The target is SlyD, an FKBP-type peptidyl-prolyl cis-trans isomerase from Bacteroidota: MTIKNNTIAAVFYTVSNAESNAVLQKVTEQPQEFLFGHEQLLEVFEKNLLELKEGDTFSFVASPEEAYGPVDPHAIFDMPLSTFEEEDGSIDEEAVQVGHVFPMQDDQGNRHLGKIIRKMKDRVTMDFNHPMAGKTLRFEGSIVSVRDAKPEELPHSHSCGCGSNDHHVHPEHKSIFEH

The starting design is a 66-residue minibinder: SSKGFNPNSLKSAMTDEEIQELLEEYRKLKSLIRKEGSEEARKEFDEKFEDIPEEVLEDYEEKYRI

Structure prediction before any mutation:
Amino acid sequence: MTIKNNTIAAVFYTVSNAESNAVLQKVTEQPQEFLFGHEQLLEVFEKNLLELKEGDTFSFVASPEEAYGPVDPHAIFDMPLSTFEEEDGSIDEEAVQVGHVFPMQDDQGNRHLGKIIRKMKDRVTMDFNHPMAGKTLRFEGSIVSVRDAKPEELPHSHSCGCGSNDHHVHPEHKSIFEH
Amino acid sequence: SSKGFNPNSLKSAMTDEEIQELLEEYRKLKSLIRKEGSEEARKEFDEKFEDIPEEVLEDYEEKYRI
Repeated sequence: MTIKNNTIAAVFYTVSNAESNAVLQKVTEQPQEFLFGHEQLLEVFEKNLLELKEGDTFSFVASPEEAYGPVDPHAIFDMPLSTFEEEDGSIDEEAVQVGHVFPMQDDQGNRHLGKIIRKMKDRVTMDFNHPMAGKTLRFEGSIVSVRDAKPEELPHSHSCGCGSNDHHVHPEHKSIFEH
Repeated sequence: SSKGFNPNSLKSAMTDEEIQELLEEYRKLKSLIRKEGSEEARKEFDEKFEDIPEEVLEDYEEKYRI
């Protein structure tokens, strides 16, 4: 069976910075399953894996424009170091370091992942971009298996009859695949 | 945006590499629980991820997803 719309592929892969060769993500012990044909995947990744079958390998390079886009400078800004104070007013200096990622919540309850990219005496510069933004990426890996997705694994398994538009997107809910 | 941001009080400081290692283990244990019903994997999952809110794990998974 080849990878096509409504199939699930189990995949071993690495993602590396194509310029530095630094490994950014690695899935080599337990294959990760990907659903194809529902715009859940990076487009360049989906395109390069279409038509592959069990035992096939892949290797390709994606520009930032094909991958996670350029760095958005509006997602980079300073915030007071006091943001990281614990209840007793102390700051865990080992935790509050350049390169560390913080799950954060804004005053509207929205969740974000911010990385410290610069630390100053009274403030830090936070970067809320995708970890791979602005990078040229090398994708390498192999196809472990390919199968048809079960009906409950599809994002719209209970279809509400929303005018038959091709963007029949049901809000994130009870798909067994998503939980 | 310059709005007030607050870190979560739990496990708020990890590098990208540490998050990737965490996610690899998270995915592995979830697969073993779901596909094999492993009681050992369930116990290990509960122990390793007890202190991490599930919504934080979901945020990591979404952000580092292909």

The site spans two regions of the target. The binder's N-terminal stretch lies along target residues V101 to D107, with binder F5 among the target's F77, M79, H112 and F128. At the other end, binder helix 4 crosses the target's R111, L113 and P131, and the terminal I66 rests against its Y13, F34 and F45. Binder helix 2 runs past the target's Q25 to E33.

All structures and binding outcomes here are computed predictions, not measurements. Each mutant is made from the incumbent, the best binder so far, and compared with it.

Q: Is the G4->R + R65->N mutant predicted to bind less well than the incumbent?

A: Yes, far less well. Binder G4, in the N-terminal strand, has a backbone hydrogen bond to target D107, and the backbone of R65, in the tail, bonds to target Y68. The mutant cannot be placed on the target with confidence, so neither mutation can be singled out. Both are dropped.

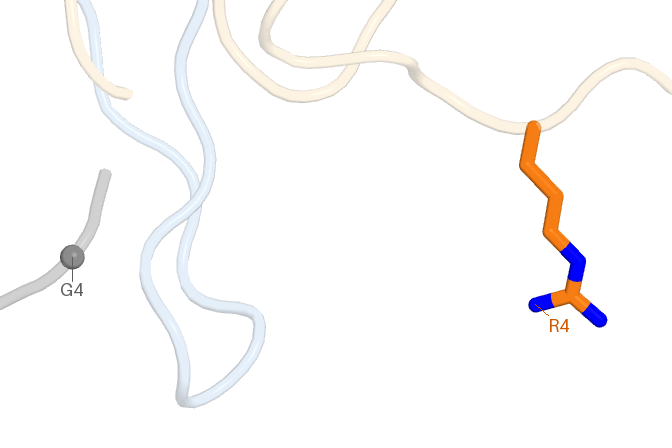
G4->R laid onto the earlier pose, with no target residue near enough to draw; close-ups show old side chains gray, new ones orange and target residues blue. The close-ups each come from a single predicted structure, whose polar contacts are dashed; only those that persist from model to model count as bonds in the text.

Q: Is G4->L a favorable change for predicted binding?

A: Yes, highly favorable, and it becomes the incumbent. The strand gives up glycine's backbone bond to target D107, and leucine only grazes the target's Q105, D106 and D107. Elsewhere, binder D59 gains target L113, binder Y60 leaves target P103, and binder E24 escapes the like charge of target E29. These contacts hardly explain so large a gain; perhaps leucine steadies a strand that glycine leaves floppy.

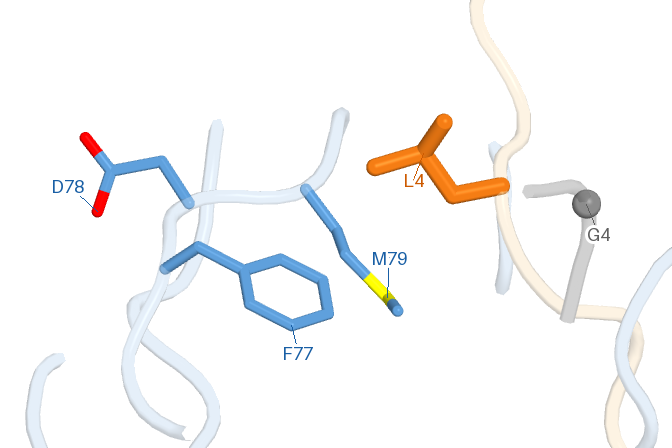
G4->L with target F77, D78 and M79.

Q: Is the effect of S31->E on predicted affinity positive, negative or null?

A: Strongly negative, so serine stays. In helix 2, serine brushes target Q30, while glutamate presses against it. Binder K28 gains a salt bridge to target E29, but binder E24 comes close to that acid again. Extra negative charge at this spot may be the problem.

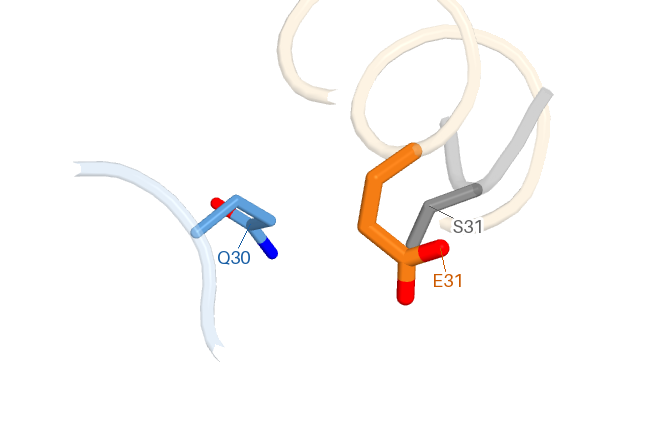
S31->E with target Q30.

Q: Does F5->W + K63->R reduce predicted affinity?

A: No, it raises it, and both mutations are kept. Loop residue F5 sits in the pocket lined by the target's F77, M79, H112 and F128. Tryptophan instead lies against the target's P103, Q105 and R111 and bonds backbone to backbone with P103, suggesting that the N-terminal segment has slid along the target. In helix 4, arginine keeps lysine's contacts with the target's L113, H130 and P131, loses a hydrogen bond to F128, and reaches V101, though near the like charge of K115. The credit cannot be divided.

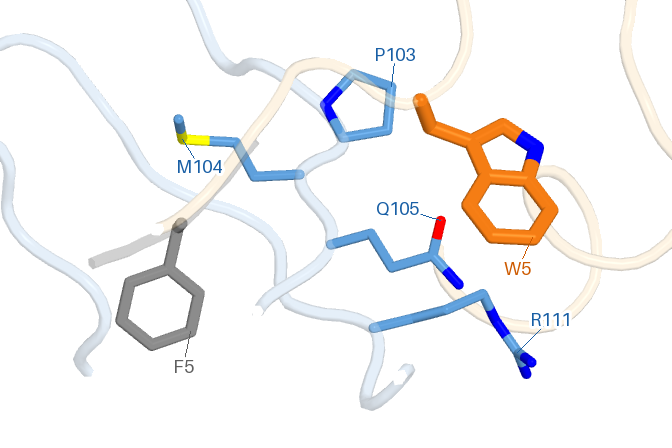
F5->W with target P103, M104, Q105 and R111, the old binder laid onto the new pose.

Q: If the incumbent acquires S9->A, which way does predicted binding move?

A: Probably nowhere, so serine stays. In helix 1, serine has no lasting partner, whereas alanine touches target P103. One small nonpolar contact apparently adds too little to matter.

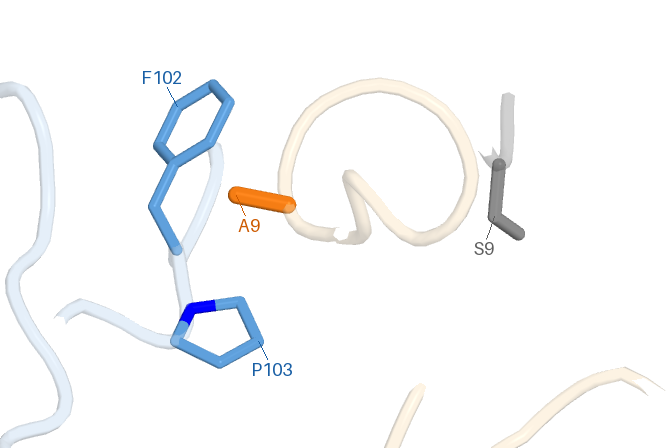
S9->A with target F102 and P103, the old binder laid onto the new pose.

Q: How does predicted binding shift, if at all, with S1->G?

A: It holds steady, and the incumbent stands. The terminal serine skims the target's Q105 to D107; glycine has no consistent contact, while binder K3 picks up target D106. There seems to be little here to lose.

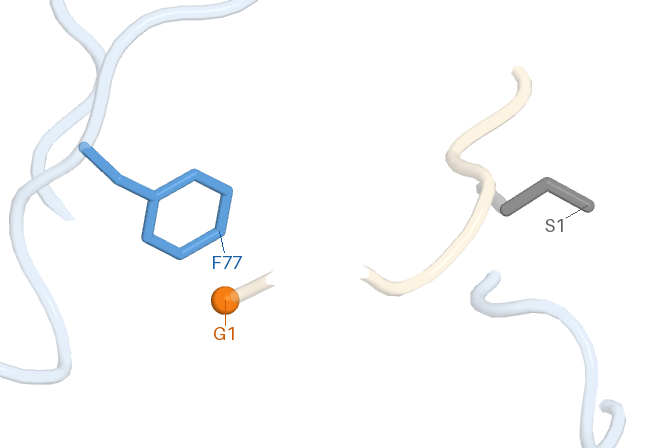
S1->G with target F77, the old binder laid onto the new pose.

Q: Would the Y60->D mutant be expected to bind less well?

A: Yes, much less well, and it is discarded. The helix 4 tyrosine covers target L113, and aspartate makes no stable contact. Its neighbor D59 also loses its salt bridge to target R111, and new contacts elsewhere do not compensate. A short, charged side chain is probably a poor substitute for a ring over a hydrophobic patch.

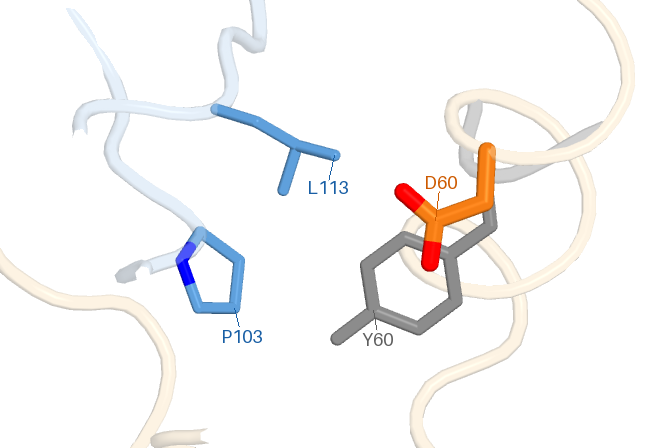
Y60->D with target P103 and L113.

Q: Is L4->F favorable for predicted binding?

A: It is neutral, and leucine remains. In the incumbent's present pose, this strand leucine nestles against the target's F84, F102 and M104. Phenylalanine only grazes the target's Q105 and D106. The contacts do not explain why losing that packing costs so little.

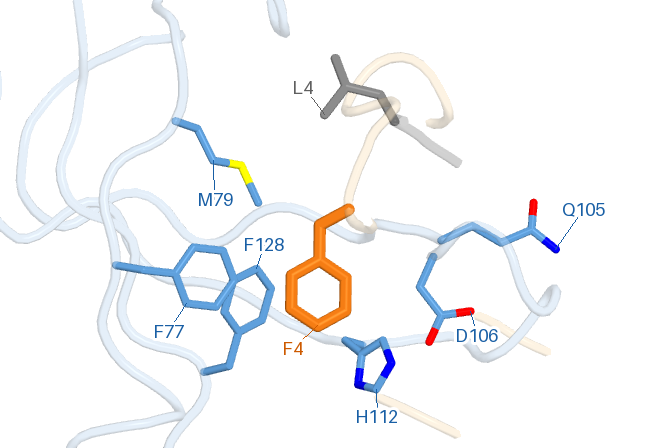
L4->F with target F77, M79, Q105, D106, H112 and F128, the old binder laid onto the new pose.

Q: Is the predicted effect of Y64->F positive, negative or null?

A: Null, so tyrosine stays. At the end of helix 4, both residues lean on target Q25 and bond to it through their backbone, and phenylalanine also touches target P131. The hydroxyl appears dispensable.

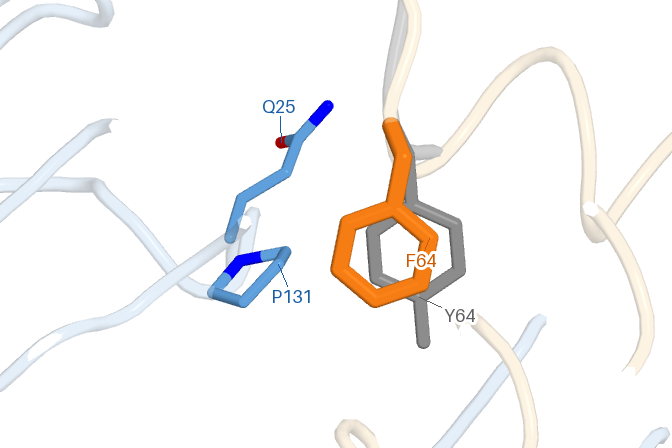
Y64->F with target Q25 and P131.

Q: Does S2->N + S12->V lower predicted affinity?

A: No, it leaves it about the same, and neither is kept. In the strand, S2 rests on target M104, whereas asparagine just reaches target T83. In the loop, S12 has no regular partner and valine merely brushes target V101. Neither new side chain buries much surface, which may explain the tie.

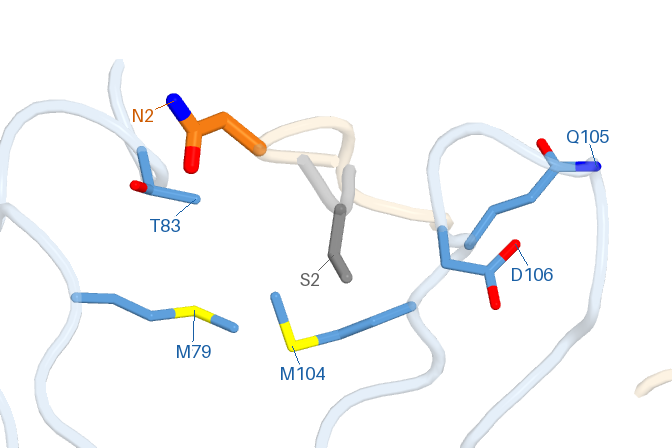
S2->N with target M79, T83, M104, Q105 and D106.

Q: Suppose the incumbent acquires A13->S: where does predicted binding go?

A: Most likely it stays flat, so alanine remains. This loop alanine fits against the target's A95 and F102. Serine keeps F102 and hydrogen-bonds to target H100 and the backbone of A95. Those bonds may only repay the cost of taking a hydroxyl out of water.

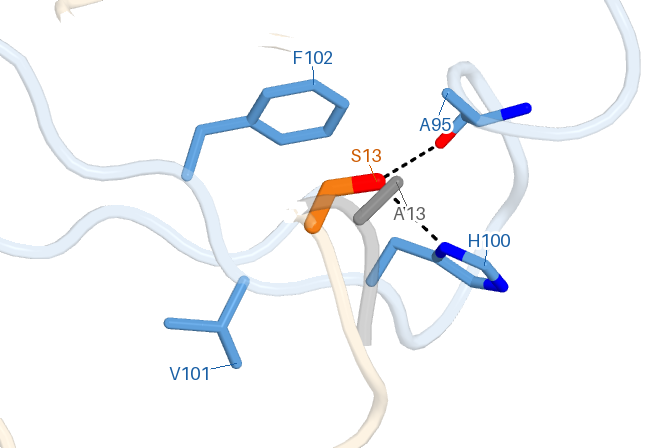
A13->S with target A95, H100, V101 and F102.

Q: What shift in binding, if any, is predicted for K28->D?

A: None to speak of, and lysine stays. In helix 2, lysine lies against target Q30, which aspartate scarcely reaches. Binder E24 also loses its hydrogen bonds to the backbone of the target's E29 and Q30. Tolerating even a charge reversal suggests that this position contributes little.

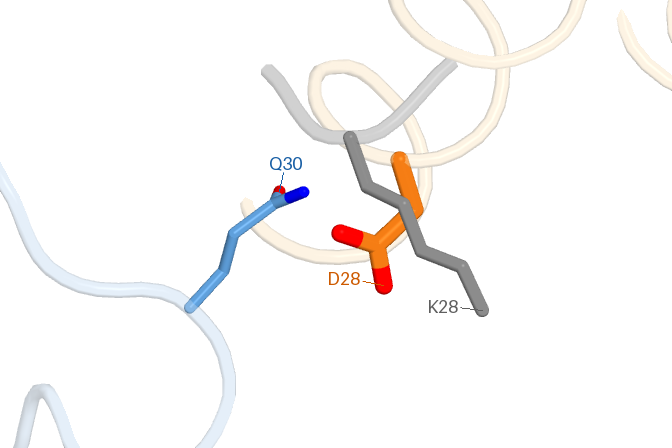
K28->D with target Q30.

Q: Is L4->V + R34->Y expected to bind less well than the incumbent?

A: No, about as well, and the incumbent holds. Valine gives up the strand leucine's packing on the target's F84 and F102, lightly touching M104 and Q105. Position 34, in helix 2, has no persistent contact either way. As with phenylalanine, leucine's exact fit at position 4 seems inessential.

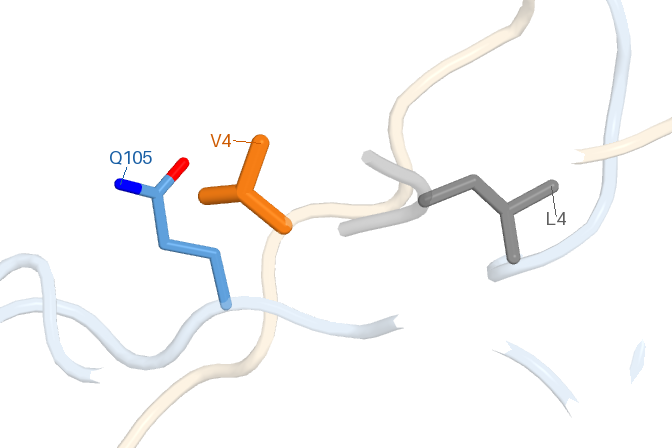
L4->V with target Q105, the old binder laid onto the new pose.

Q: Do the predictions count R27->L + E55->D as favorable?

A: They count it as neutral, and neither is carried forward. In helix 2, R27 only skims the target's V27 and Q32, and leucine loses even that. In helix 4, aspartate lies against target R111 as glutamate does, so a shorter acid apparently suffices.

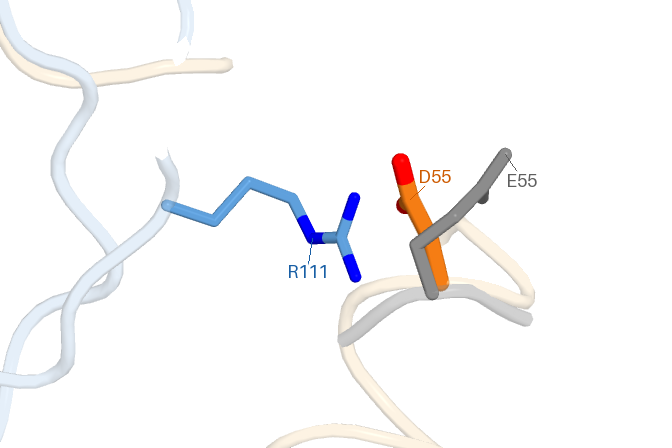
E55->D with target R111.

Q: Is the modeled effect of I19->R + E55->M positive, negative or null?

A: Heavily negative, and both are rejected. I19, in helix 2, rests on target V101, and E55, in helix 4, on target R111. No reliable pose emerges for the mutant. Putting a charge on a hydrophobic contact could be responsible, as could removing an acid beside an arginine; this pair cannot tell us which.

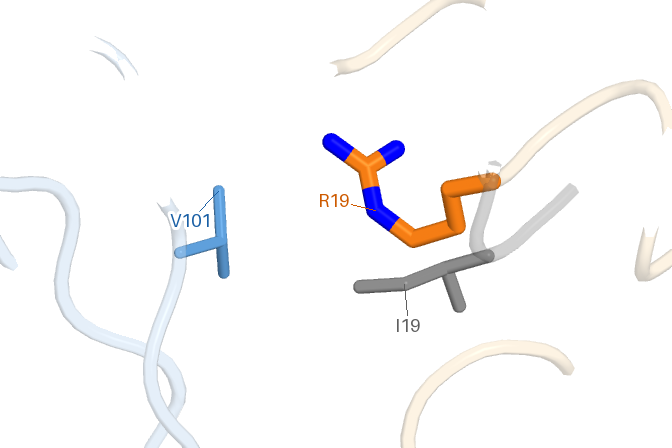
I19->R with target V101.

Q: Does S2->F + W5->F reduce predicted affinity?

A: No, it increases it, and this mutant becomes the incumbent. In the strand, serine touches only target M104, while phenylalanine settles among the target's F77, M79, M104, D106, H112, F128 and F177. This is essentially the pocket that binder F5 occupied at the start. The restored F5 keeps tryptophan's contacts with the target's P103, Q105 and R111 and adds M104, and binder S1 gains a backbone bond to target D107. Filling the pocket is the likeliest reason, although the mutations are not tested separately.

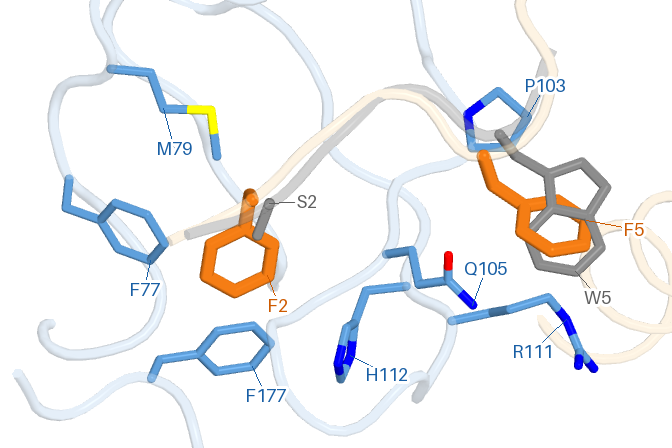
S2->F + W5->F with target F77, M79, P103, Q105, R111, H112 and F177.

Q: If the incumbent takes on S1->G + E24->Q, which way would binding be expected to move?

A: Probably neither way, so both are left out. Terminal glycine keeps the backbone bonds to target D107 and loses only serine's side-chain bond. In helix 2, glutamine removes the like-charge pairing with target E29 and trades a hydrogen bond to that residue's backbone for one to target K26. Small gains and losses may cancel.

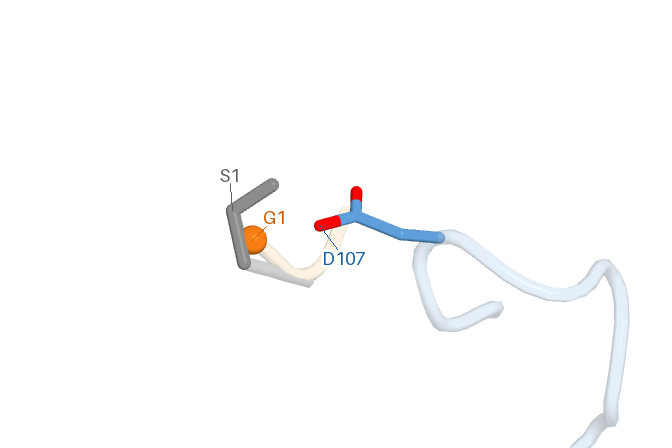
S1->G with target D107.

The best design overall carries S2->F + G4->L + K63->R, with position 5 back at phenylalanine. It has a confidently modeled interface and is predicted to bind far better than the start: SFKLFNPNSLKSAMTDEEIQELLEEYRKLKSLIRKEGSEEARKEFDEKFEDIPEEVLEDYEERYRI

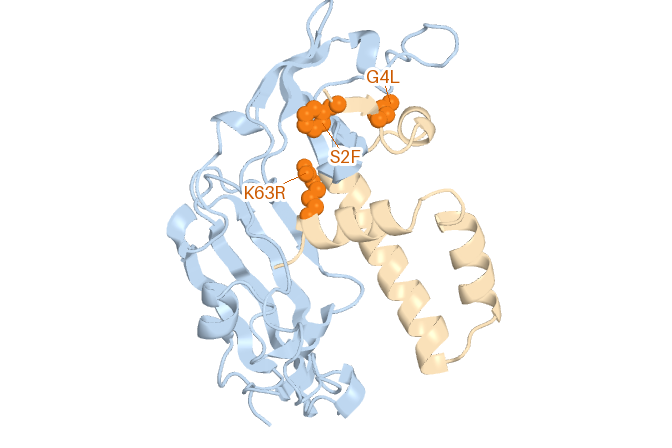
The final complex, with the target pale blue, the binder pale orange and side chains that differ from the start as orange spheres.

What, then, does this target want? The predictions favor an N-terminal segment paired backbone to backbone with the target's P103 to D107, with an aromatic ring at binder position 2 in the pocket of the target's F77, M79, H112 and F128, and another at position 5 over P103 and R111. At position 4 they strongly prefer leucine to glycine, with phenylalanine and valine about level with leucine in a later design.

In helix 4, they favor keeping Y60 over target L113 and, less certainly, acids at 55 and 59 beside target R111. Binder R63 reaches the target's V101, L113 and P131, though its own benefit is never isolated. Binder I19 on target V101 looks worth keeping nonpolar. Binder I66 stays against the target's aromatic residues throughout the change from start to final design, but is never mutated.

Binder positions 1, 9, 12, 13, 24, 27, 28, 34 and 64 tolerate the substitutions tried, with no predicted gain. The predictions argue against aspartate at 60, glutamate at 31, and the pairs G4->R + R65->N and I19->R + E55->M.